Tuning an antibody Fv against a putative signal transducing protein from Marinimicrobium

The target is a putative signal transducing protein from Marinimicrobium, possibly just one domain of it. The site covers one face of a helix, the loop and strand after it, and the C-terminal region.

Target sequence: MQEVYLPENNIEAHLVQGLLESEGIDCEIRGEYLPGAAGELPAGSTVSLWVHEAQFEDAKRVLARYEAGEFAAE

Starting Fv: VH: EVQLVESGGGLVKPGGSLRLSCAASGFTYNNLAMHWVRQTPEKRLEWVATITGSGAKTYFPDSVKGRFTISRDNAKNSLYLQMNSLRAEDTAVYYCARDGIVKERRLLVPMAVWGQGTTVTVSS VL: DIVMTQTPLSLSVTPGQPASISCKSSQRPLDTGGYPHLNWYLQKPGQSPQLLIYYASFRLSGVPDRFSGSGSGTDFTLKISRVEAEDVGVYYCMQKLKQIFTFGGGTKVEIK

The two are predicted to dock like this:
């Protein structure tokens, strides 16, 4: 698996993972903070999104759309 | 508000074909995944097709794979279901549904918005 | 093959009494950081299904707080703390696993 995105926090991590998965891209969140289990870590400094290498270019295209502001909450 | 309106349902003989349409209106522009879900006369819900927001990928259960195709026109905010080689067991109310991003939690939610449904009857 | 078993098939409830609906899956739904992909829908008489609960436990905006969802793994529950006449209809659970969507068989809720 290959790192594709560094979200600012867990909220963004879950949104971007959902968008990637909705595009048929399997996505893993690594370094997610778990309260009480691993101590306190700075939000967003340790969280990363990972995809399979075969889907990396597709994932980059979805991320380009996300970064361009194509997805608004309703 | 977001609205989805299906059309194209009707009566068709076994082995026939039918094309359903779904028009989306009244929403912030979001090319999110869209789906077709059918409700049988027994009131069971069955997923029948998905297309990704970009339109690049499609998914079907085995029950309709090879007989149904799904497409979208993002410029017209429209979704289509082409149904071929229809069988009596395809008789159902067909709904279109769209994913949503909810404001309160900023989470992507599958099949968040549903249309009114259009009825397909496959009978001799 | 994923099987979703929803129980009971029907409930007849006195207004103001609680109701509980179970949804059990043969395979664990997709779980994203503790967020199981399991939704609850209500189909009121003559209407299309409408989302109530997403990710097992989150109420959609506008859904009364008498509705609560819970569960993890393969076992999920929808509870209505005090059933009202407007709650009548058929309730369905739905899970997503990869790009496969599976619905429960439905639970009809009626006022006695």
């Amino acid at each position: 698996m290959q790192e594709v995105y560094l979200p600012e926090n867990n909220i963004e991590a879950h949104l971007v993972q959902g968008l990637l998965e909705s595009e048929g891209i399997d996505c893993e969140i690594r370094g997610e903070y778990l309260p009480g289990a691993a101590g306190e870590l700075p939000a967003g400094s340790t969280v990363s999104l990972w995809v399979h290498e075969a889907q990396f270019e597709d994932a980059k295209r979805v991320l380009a759309r996300y970064e361009a502001g194509e997805f608004a909450a309703e | 508000e977001v609205q989805l309106v299906e059309s194209g349902g009707g009566l068709v003989k076994p082995g026939g074909s039918l094309r359903l349409s779904c028009a989306a209106s009244g929403f912030t522009y979001n090319n999110l995944a869209m789906h077709w879900v059918r409700q049988t006369p027994e009131k069971r819900l069955e997923w029948v097709a998905t297309i990704t927001g970009s339109g690049a990928k499609t998914y079907f259960p085995d029950s309709v794979k090879g007989r149904f195709t799904i497409s979208r026109d993002n410029a017209k905010n429209s979704l289509y279901l082409q149904m071929n080689s229809l069988r009596a067991e395809d008789t159902a109310v067909y709904y279109c549904a769209r994913d949503g991003i909810v404001k309160e939690r900023r989470l992507l939610v599958p099949m968040a918005v549903w249309g009114q449904g259009t009825t397909v009857t496959v009978s001799s | 093959d994923i099987v979703m078993t929803q129980t009971p098939l029907s409930l007849s409830v006195t207004p103001g009494q609680p109701a509980s609906i179970s949804c059990k899956s043969s395979q664990r739904p997709l779980d994203t950081g503790g967020y199981p992909h399991l939704n609850w829908y209500l189909q009121k008489p003559g209407q299309s299904p409408q989302l109530l609960i997403y990710y097992a436990s989150f109420r959609l905006s506008g859904v009364p707080d008498r509705f609560s969802g819970s569960g993890s793994g393969t076992d999920f529950t929808l509870k209505i703390s005090r059933v009202e006449a407007e709650d009548v209809g058929v309730y369905y659970c739905m899970q997503k696993l990869k790009q496969i969507f599976t619905f429960g068989g439905g639970t009809k809720v009626e006022i006695k």

All structures and outcomes here come from prediction rather than measurement, so real binding may differ. Numbering is sequential along each chain, not by an antibody scheme. Binder residues are labelled VH or VL, and unlabelled residues are the target's.

At the start, CDR-H2 gathers around Glu23, while CDR-H1 meets Arg65 and the tail from Phe71 to Glu74. CDR-H3 spans that tail and the helix around Leu15 and Leu19, and VL touches His14, Gln17 and Glu21. This design is the current lead until a round beats it.

1. The swaps are VH asparagine 31 to glutamate and VH arginine 106 to leucine. The asparagine's backbone hydrogen-bonds to Arg65, and the arginine grazes Ile11 and Leu15. Judged against the starting design, the pair confers improved predicted binding, and both are carried forward. VH Glu31 keeps the backbone bond and adds a salt bridge to Arg65, despite lying near Glu70. VH Leu106 packs against Ile11, and VH Lys57 gains a bond to the Gly24 backbone. Either the charge pairing or the hydrophobic contact could account for the gain.

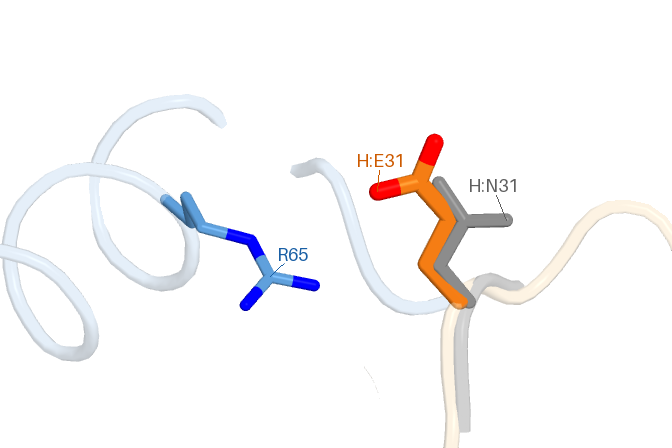
VH asparagine 31 to glutamate beside Arg65, with the old side chain gray, the new one orange and the target blue. The close-ups each come from a single predicted structure, whose polar contacts are dashed; a bond that most other predictions lack is treated as absent in the text.

2. VH valine 113 to glutamate changes a CDR-H3 residue that just brushes Glu74. Carrying this swap, the Fv is predicted to bind worse than the current lead. The new carboxylate sits near Glu74, so repulsion is the likely cause. The bond from VH Lys57 to Gly24 also disappears.

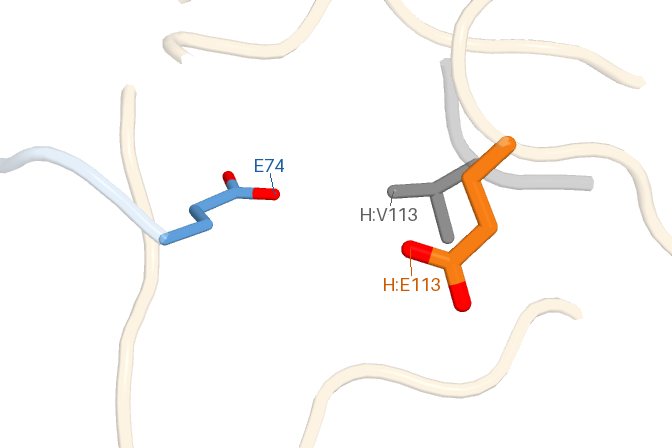
VH valine 113 to glutamate, shown with Glu74.

3. Consider VH threonine 52 to lysine, in CDR-H2, where the threonine rests against Glu23. Relative to the current lead, predicted affinity is sharply lowered. No reliable pose emerges, so there are no new contacts to read. A lysine near a glutamate sounds attractive, but this spot may need the compact shape of threonine.

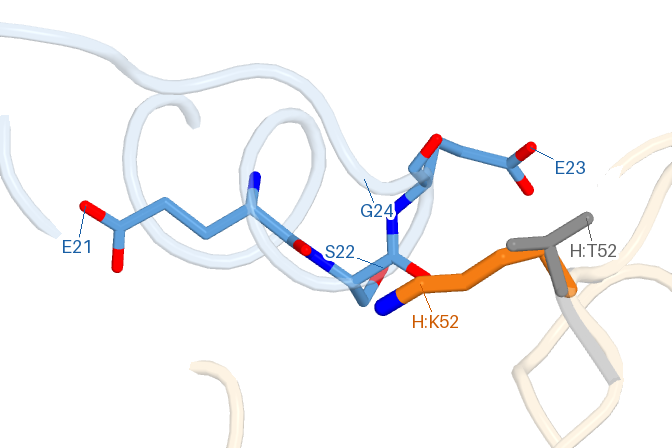
VH threonine 52 to lysine, laid onto the earlier pose, with Glu21 through Gly24.

4. This round pairs VH aspartate 99 to glycine with VL threonine 32 to aspartate. The original aspartate grazes Ser22, and the threonine lightly touches Gln17 and Cys27 through Ile29. The computed result is much weaker binding. VH Gly99 makes no lasting contact, while VL Asp32 still skims Gln17, Cys27 and Glu28. Such small changes explain little, though glycine may loosen CDR-H3 and an acid may be unwelcome beside Glu28.

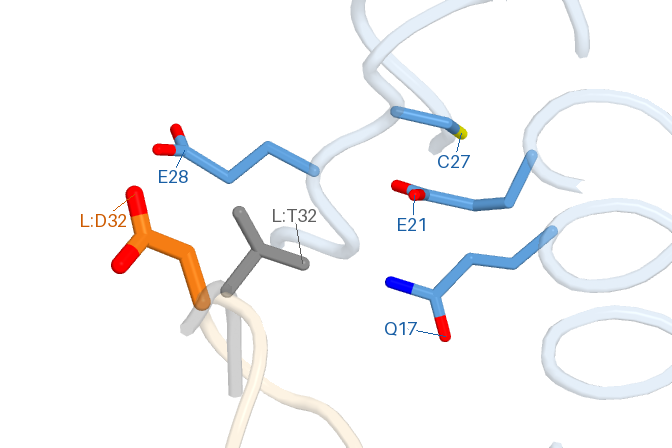
VL threonine 32 to aspartate, with Gln17, Glu21, Cys27 and Glu28.

5. VH serine 54 to asparagine comes with VL histidine 37 to asparagine. The serine hydrogen-bonds to Glu23 through both backbone and side chain, and the histidine just reaches Glu21. The expected effect on binding is a large reduction. The complex cannot be placed with confidence. Disturbing the serine's hold on Glu23 is a plausible cause, but the two swaps are not separated.

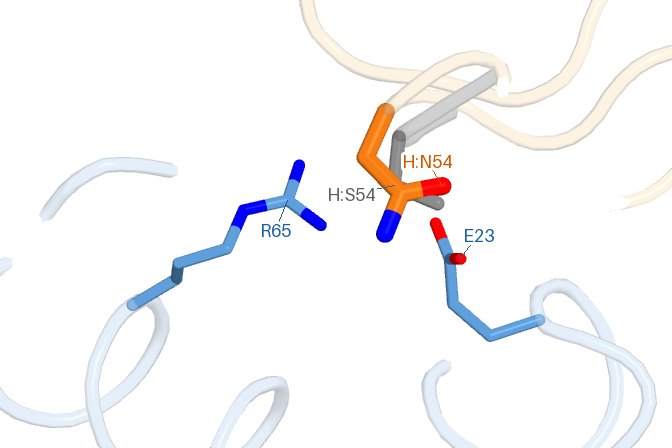
VH serine 54 to asparagine, laid onto the earlier pose, with Glu23 and Arg65.

6. The swaps are VH leucine 108 to serine and VL histidine 37 to tryptophan. The leucine covers Gly18, Leu19 and Ser22 on the helix, while the histidine grazes Glu21. Judged against the current lead, they confer diminished predicted binding. VH Ser108 retains only Gly18, VL Trp37 leans on Glu21, and VH Ala33 and VH Asp99 pick up hydrogen bonds to Ser22. Those additions may fail to repay the lost hydrophobic cover, or the tryptophan may carry its own cost.

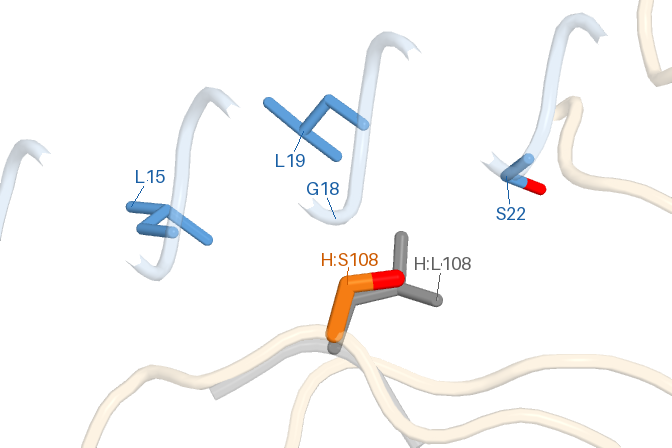
VH leucine 108 to serine, with Leu15, Gly18, Leu19 and Ser22.

7. VH threonine 52 to glutamate is paired with VL glycine 34 to tyrosine. The threonine sits against Glu23, and the glycine skims His14 and Gln17. Carrying both, the Fv is expected to bind far worse than the current lead. VL Tyr34 packs against His14 and Glu32. VH Glu52 bonds to the Gly24 backbone, which VH Lys57 lets go, but puts its charge beside Glu23. VL Asp31 also ends up near Asp26, so repulsion probably outweighs the added packing.

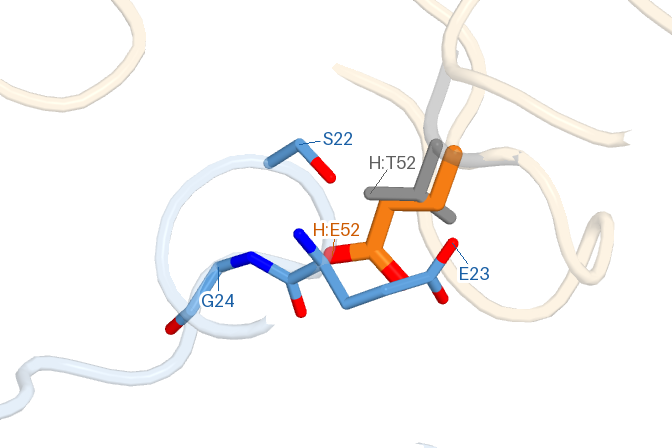
VH threonine 52 to glutamate, with Ser22, Glu23 and Gly24.

8. Consider VL glycine 34 to aspartate, at the same CDR-L1 position bordering His14 and Gln17. Relative to the current lead, modelled affinity is essentially neither raised nor lowered, and the swap is not kept. The aspartate lies near Glu32 at little apparent cost, perhaps because water screens the charges at this edge.

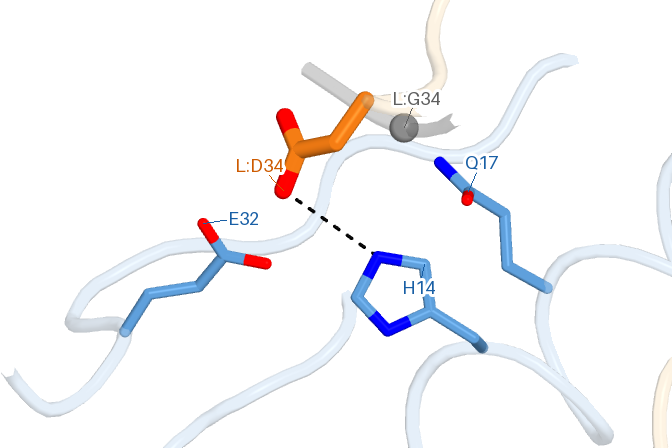
VL glycine 34 to aspartate, with His14, Gln17 and Glu32.

9. VH glycine 100 to arginine adds a side chain at a CDR-H3 position with no stable target contact. The computation gives tighter binding, and this becomes the current lead. VH Arg100 lies against Glu74 and hydrogen-bonds to its backbone. These new contacts probably explain the gain, and a positive charge should suit this acidic end of the target.

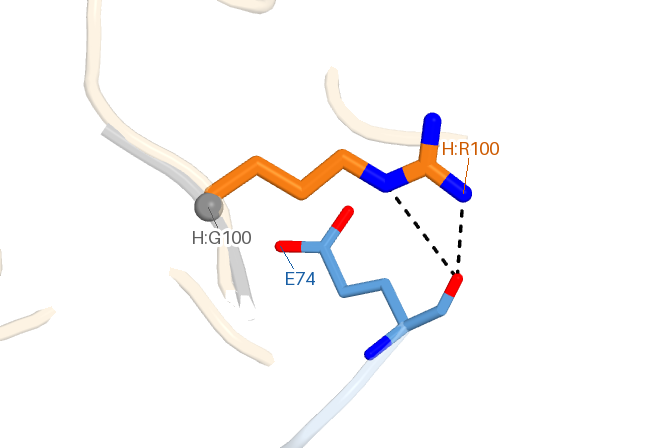
VH glycine 100 to arginine, shown with Glu74.

10. VH lysine 103 to arginine alters a CDR-H3 residue lying against Ala73 and Glu74. The predicted effect on binding is about neutral, so the lysine stays. Arginine keeps both contacts and adds a backbone-to-backbone bond with Glu74. The two long cations seem to do much the same job.

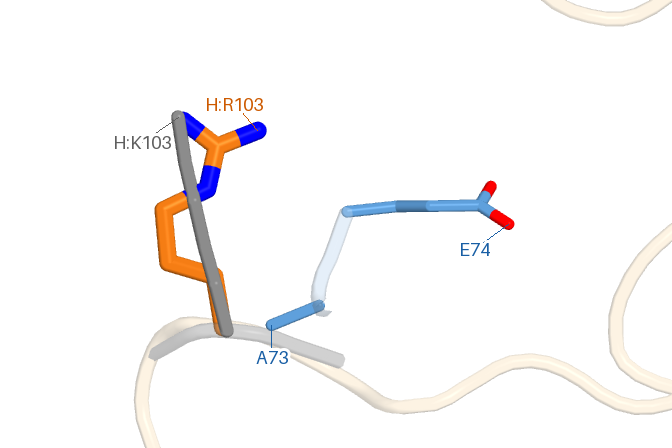
VH lysine 103 to arginine, with Ala73 and Glu74.

11. VH lysine 103 to histidine changes the same neighbor of Ala73 and Glu74. Judged against the current lead, it confers diminished binding in the prediction. Histidine keeps the packing and makes two hydrogen bonds to the Glu74 backbone, and VH Asn30 also bonds to Glu74. The contacts do not explain the loss, so extra hydrogen bonds alone are a poor guide.

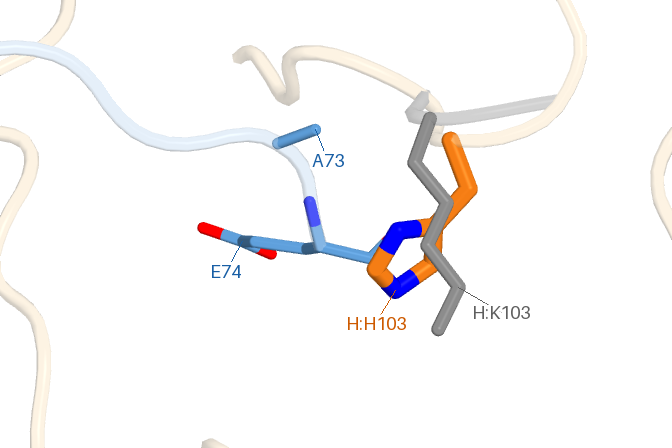
VH lysine 103 to histidine, with Ala73 and Glu74.

12. VH threonine 52 to asparagine comes with VH arginine 105 to isoleucine. The threonine packs against Glu23, and the arginine brushes Ile11. With these swaps, the Fv is predicted to bind far worse than the current lead. VH Asn52 bonds to Glu23, but VH Ser54 loses both of its bonds there. VH Ile105 has no stable contact, and VH Leu107 settles on His14. A disrupted CDR-H2 network is the likely problem, though removing the arginine may contribute.

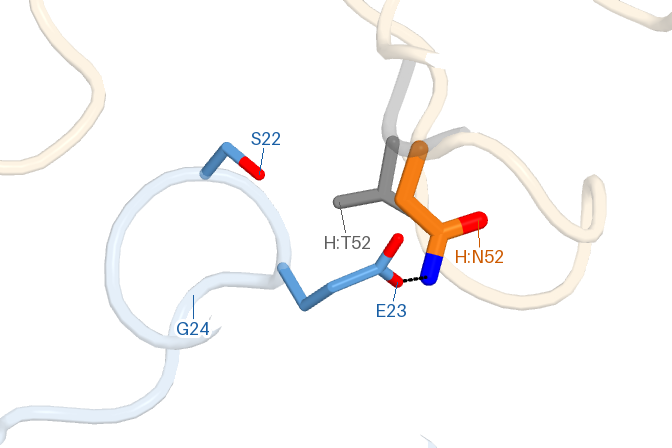
VH threonine 52 to asparagine, with Ser22, Glu23 and Gly24.

13. Consider VH glutamate 31 to arginine together with VH aspartate 99 to glycine. The glutamate forms a salt bridge with Arg65 near Glu70, and the aspartate grazes Ser22. Relative to the current lead, expected affinity is lowered. VH Arg31 offers Arg65 only a backbone bond, VH Leu108 slips off Gly18, and VH Lys103 gains a backbone bond to Glu74. The missing salt bridge or a floppier CDR-H3 could be responsible.

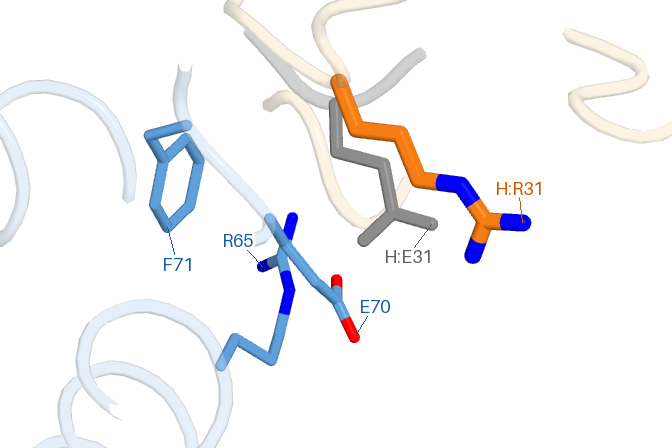
VH glutamate 31 to arginine, with Arg65, Glu70 and Phe71.

14. VH glutamate 31 to tryptophan and VH aspartate 99 to asparagine replace the same partners of Arg65 and Ser22. Computed binding is much weaker. VH Trp31 rests on Arg65 without a salt bridge, VH Asn99 bonds to Ser22, and VH Ile101 reaches Phe71. VH Ser54 again loses both bonds to Glu23, which may explain the size of the drop, but neither swap can be singled out.

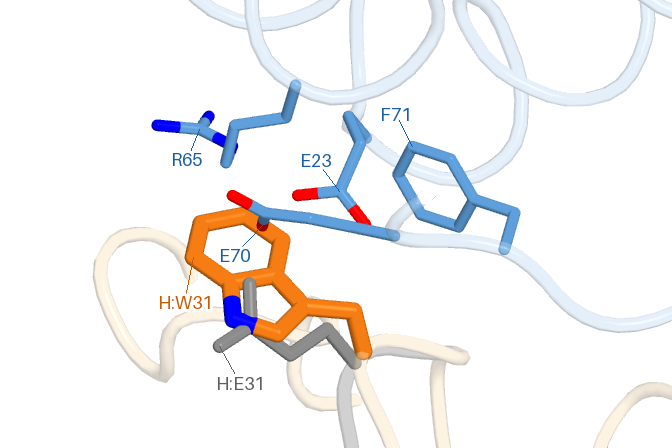
VH glutamate 31 to tryptophan, with Glu23, Arg65, Glu70 and Phe71.

15. The swaps are VH tyrosine 29 to lysine in CDR-H1 and VH alanine 56 to glutamate in CDR-H2. Neither original residue holds a contact with the target. The predicted effect on binding is an improvement, and both join the current lead. The new residues make no lasting contact either, but VH Asn30 and VH Ile101 now pack against Phe71, and VH Leu107 against His14. The benefit looks indirect, possibly through loop shape, and cannot be assigned to one swap.

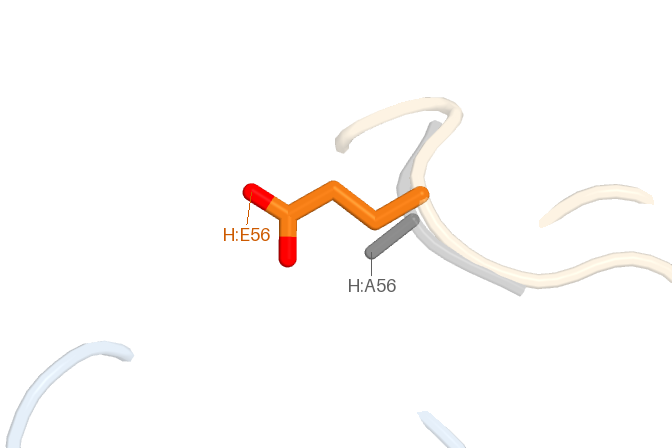
VH alanine 56 to glutamate, with no target residue close enough to draw.

16. VH phenylalanine 27 to tryptophan accompanies VH leucine 108 to isoleucine. The phenylalanine skims Glu74, and the leucine covers Gly18, Leu19 and Ser22. Judged against the current lead, they confer no real change in modelled binding and are not kept. VH Ile108 covers Leu15, Gly18 and Leu19, while VH Trp27 has no stable contact. VH Asn30 loses its packing on the tail and VH Lys57 its bond to Glu23, but keeping the helix covered may be enough to hold level.

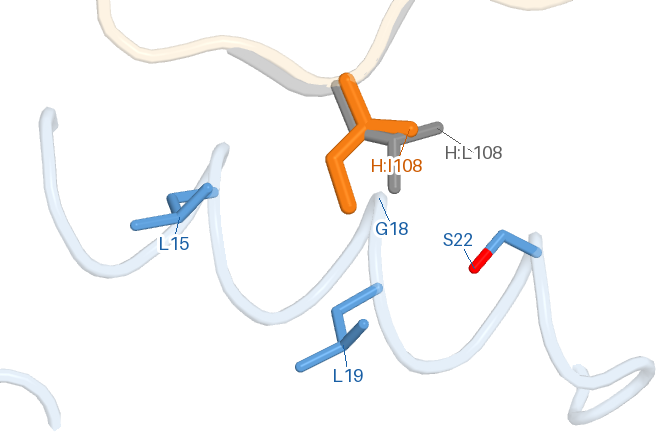
VH leucine 108 to isoleucine, with Leu15, Gly18, Leu19 and Ser22.

17. VH lysine 103 to leucine removes a charge beside Ala73 and Glu74. Carrying it, the Fv is expected to bind much like the current lead, which stays unchanged. Leucine packs against Ala73 and makes a backbone-to-backbone bond with Glu74. Positive charge thus seems dispensable here. Lysine, arginine and leucine all offer aliphatic surface, which may fit better than the histidine ring.

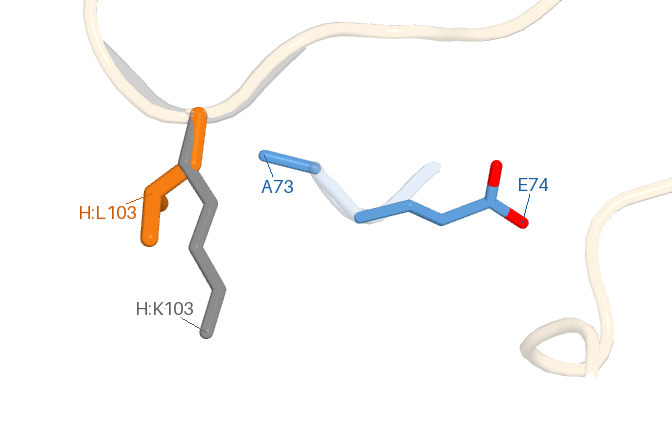
VH lysine 103 to leucine, with Ala73 and Glu74.

18. Consider VH leucine 106 to asparagine with VL glycine 34 to aspartate. The leucine rests on Ile11, and the glycine grazes His14, Gln17 and Ile29. Relative to the current lead, predicted affinity is lowered. VH Asn106 only brushes Ile11, Leu15 and Ala73, and VL Asp34 sits near Glu32. Hydrogen bonds from VL Thr32 to Ile29 and VL His37 to Glu21 are lost. Since the VL swap alone is neutral in round 8, albeit on an earlier lead, losing the leucine is the likelier cause.

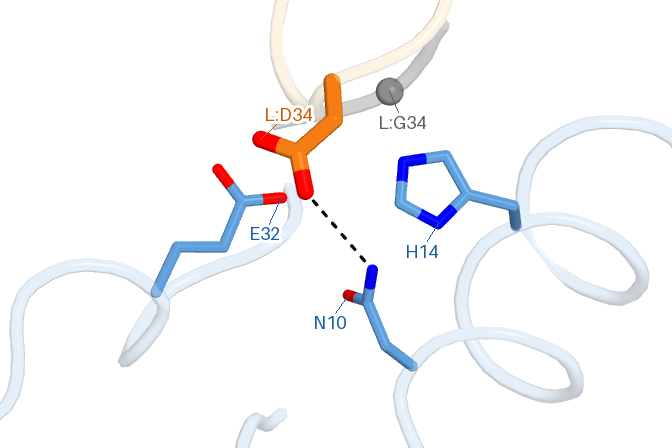
VL glycine 34 to aspartate, with the old binder laid onto the new pose, near Asn10, His14 and Glu32.

The best design is the one from round 15, predicted to bind far better than the start and with a confidently modelled interface. Its swaps are all in VH: tyrosine 29 to lysine, asparagine 31 to glutamate, alanine 56 to glutamate, glycine 100 to arginine and arginine 106 to leucine.

Final Fv: VH: EVQLVESGGGLVKPGGSLRLSCAASGFTKNELAMHWVRQTPEKRLEWVATITGSGEKTYFPDSVKGRFTISRDNAKNSLYLQMNSLRAEDTAVYYCARDRIVKERLLLVPMAVWGQGTTVTVSS VL: DIVMTQTPLSLSVTPGQPASISCKSSQRPLDTGGYPHLNWYLQKPGQSPQLLIYYASFRLSGVPDRFSGSGSGTDFTLKISRVEAEDVGVYYCMQKLKQIFTFGGGTKVEIK

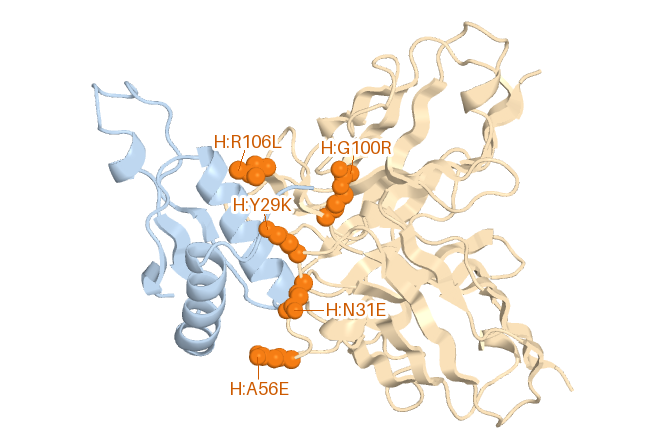
The whole final complex, with the target pale blue, the binder pale orange and the side chains that differ from the start as orange spheres.

The predictions favor compact residues around Glu23, namely VH Thr52, VH Gly53 and VH Ser54, with VH Lys57 bridging to Asp58. On the helix they favor aliphatic side chains: VH Leu106 on Ile11, VH Leu107 on His14, and leucine or perhaps isoleucine at VH 108 over Gly18 and Leu19. At the tail they favor VH Arg98 and VH Arg100 on Glu74, with VH Asn30, VH Leu32 and VH Ile101 against Phe71, and lysine, arginine or leucine at VH 103.

VL supplies a mostly polar rim, with VL Thr32 bonding to Gln17 and Ile29, VL His37 and VL Gln99 to Glu21, and VL Lys98 pairing with Asp26, while VL Tyr35 rests on His14. Glutamate looks preferable at VH 31, although it is never tested alone and its salt bridge to Arg65 is not among the final contacts.

The predictions argue against replacing VH Thr52, adding acids beside Glu23 or Glu74, and putting histidine at VH 103. On evidence from paired swaps only, they also discourage changing VH Ser54 or VH Asp99, or putting small polar residues at VH 106 or VH 108.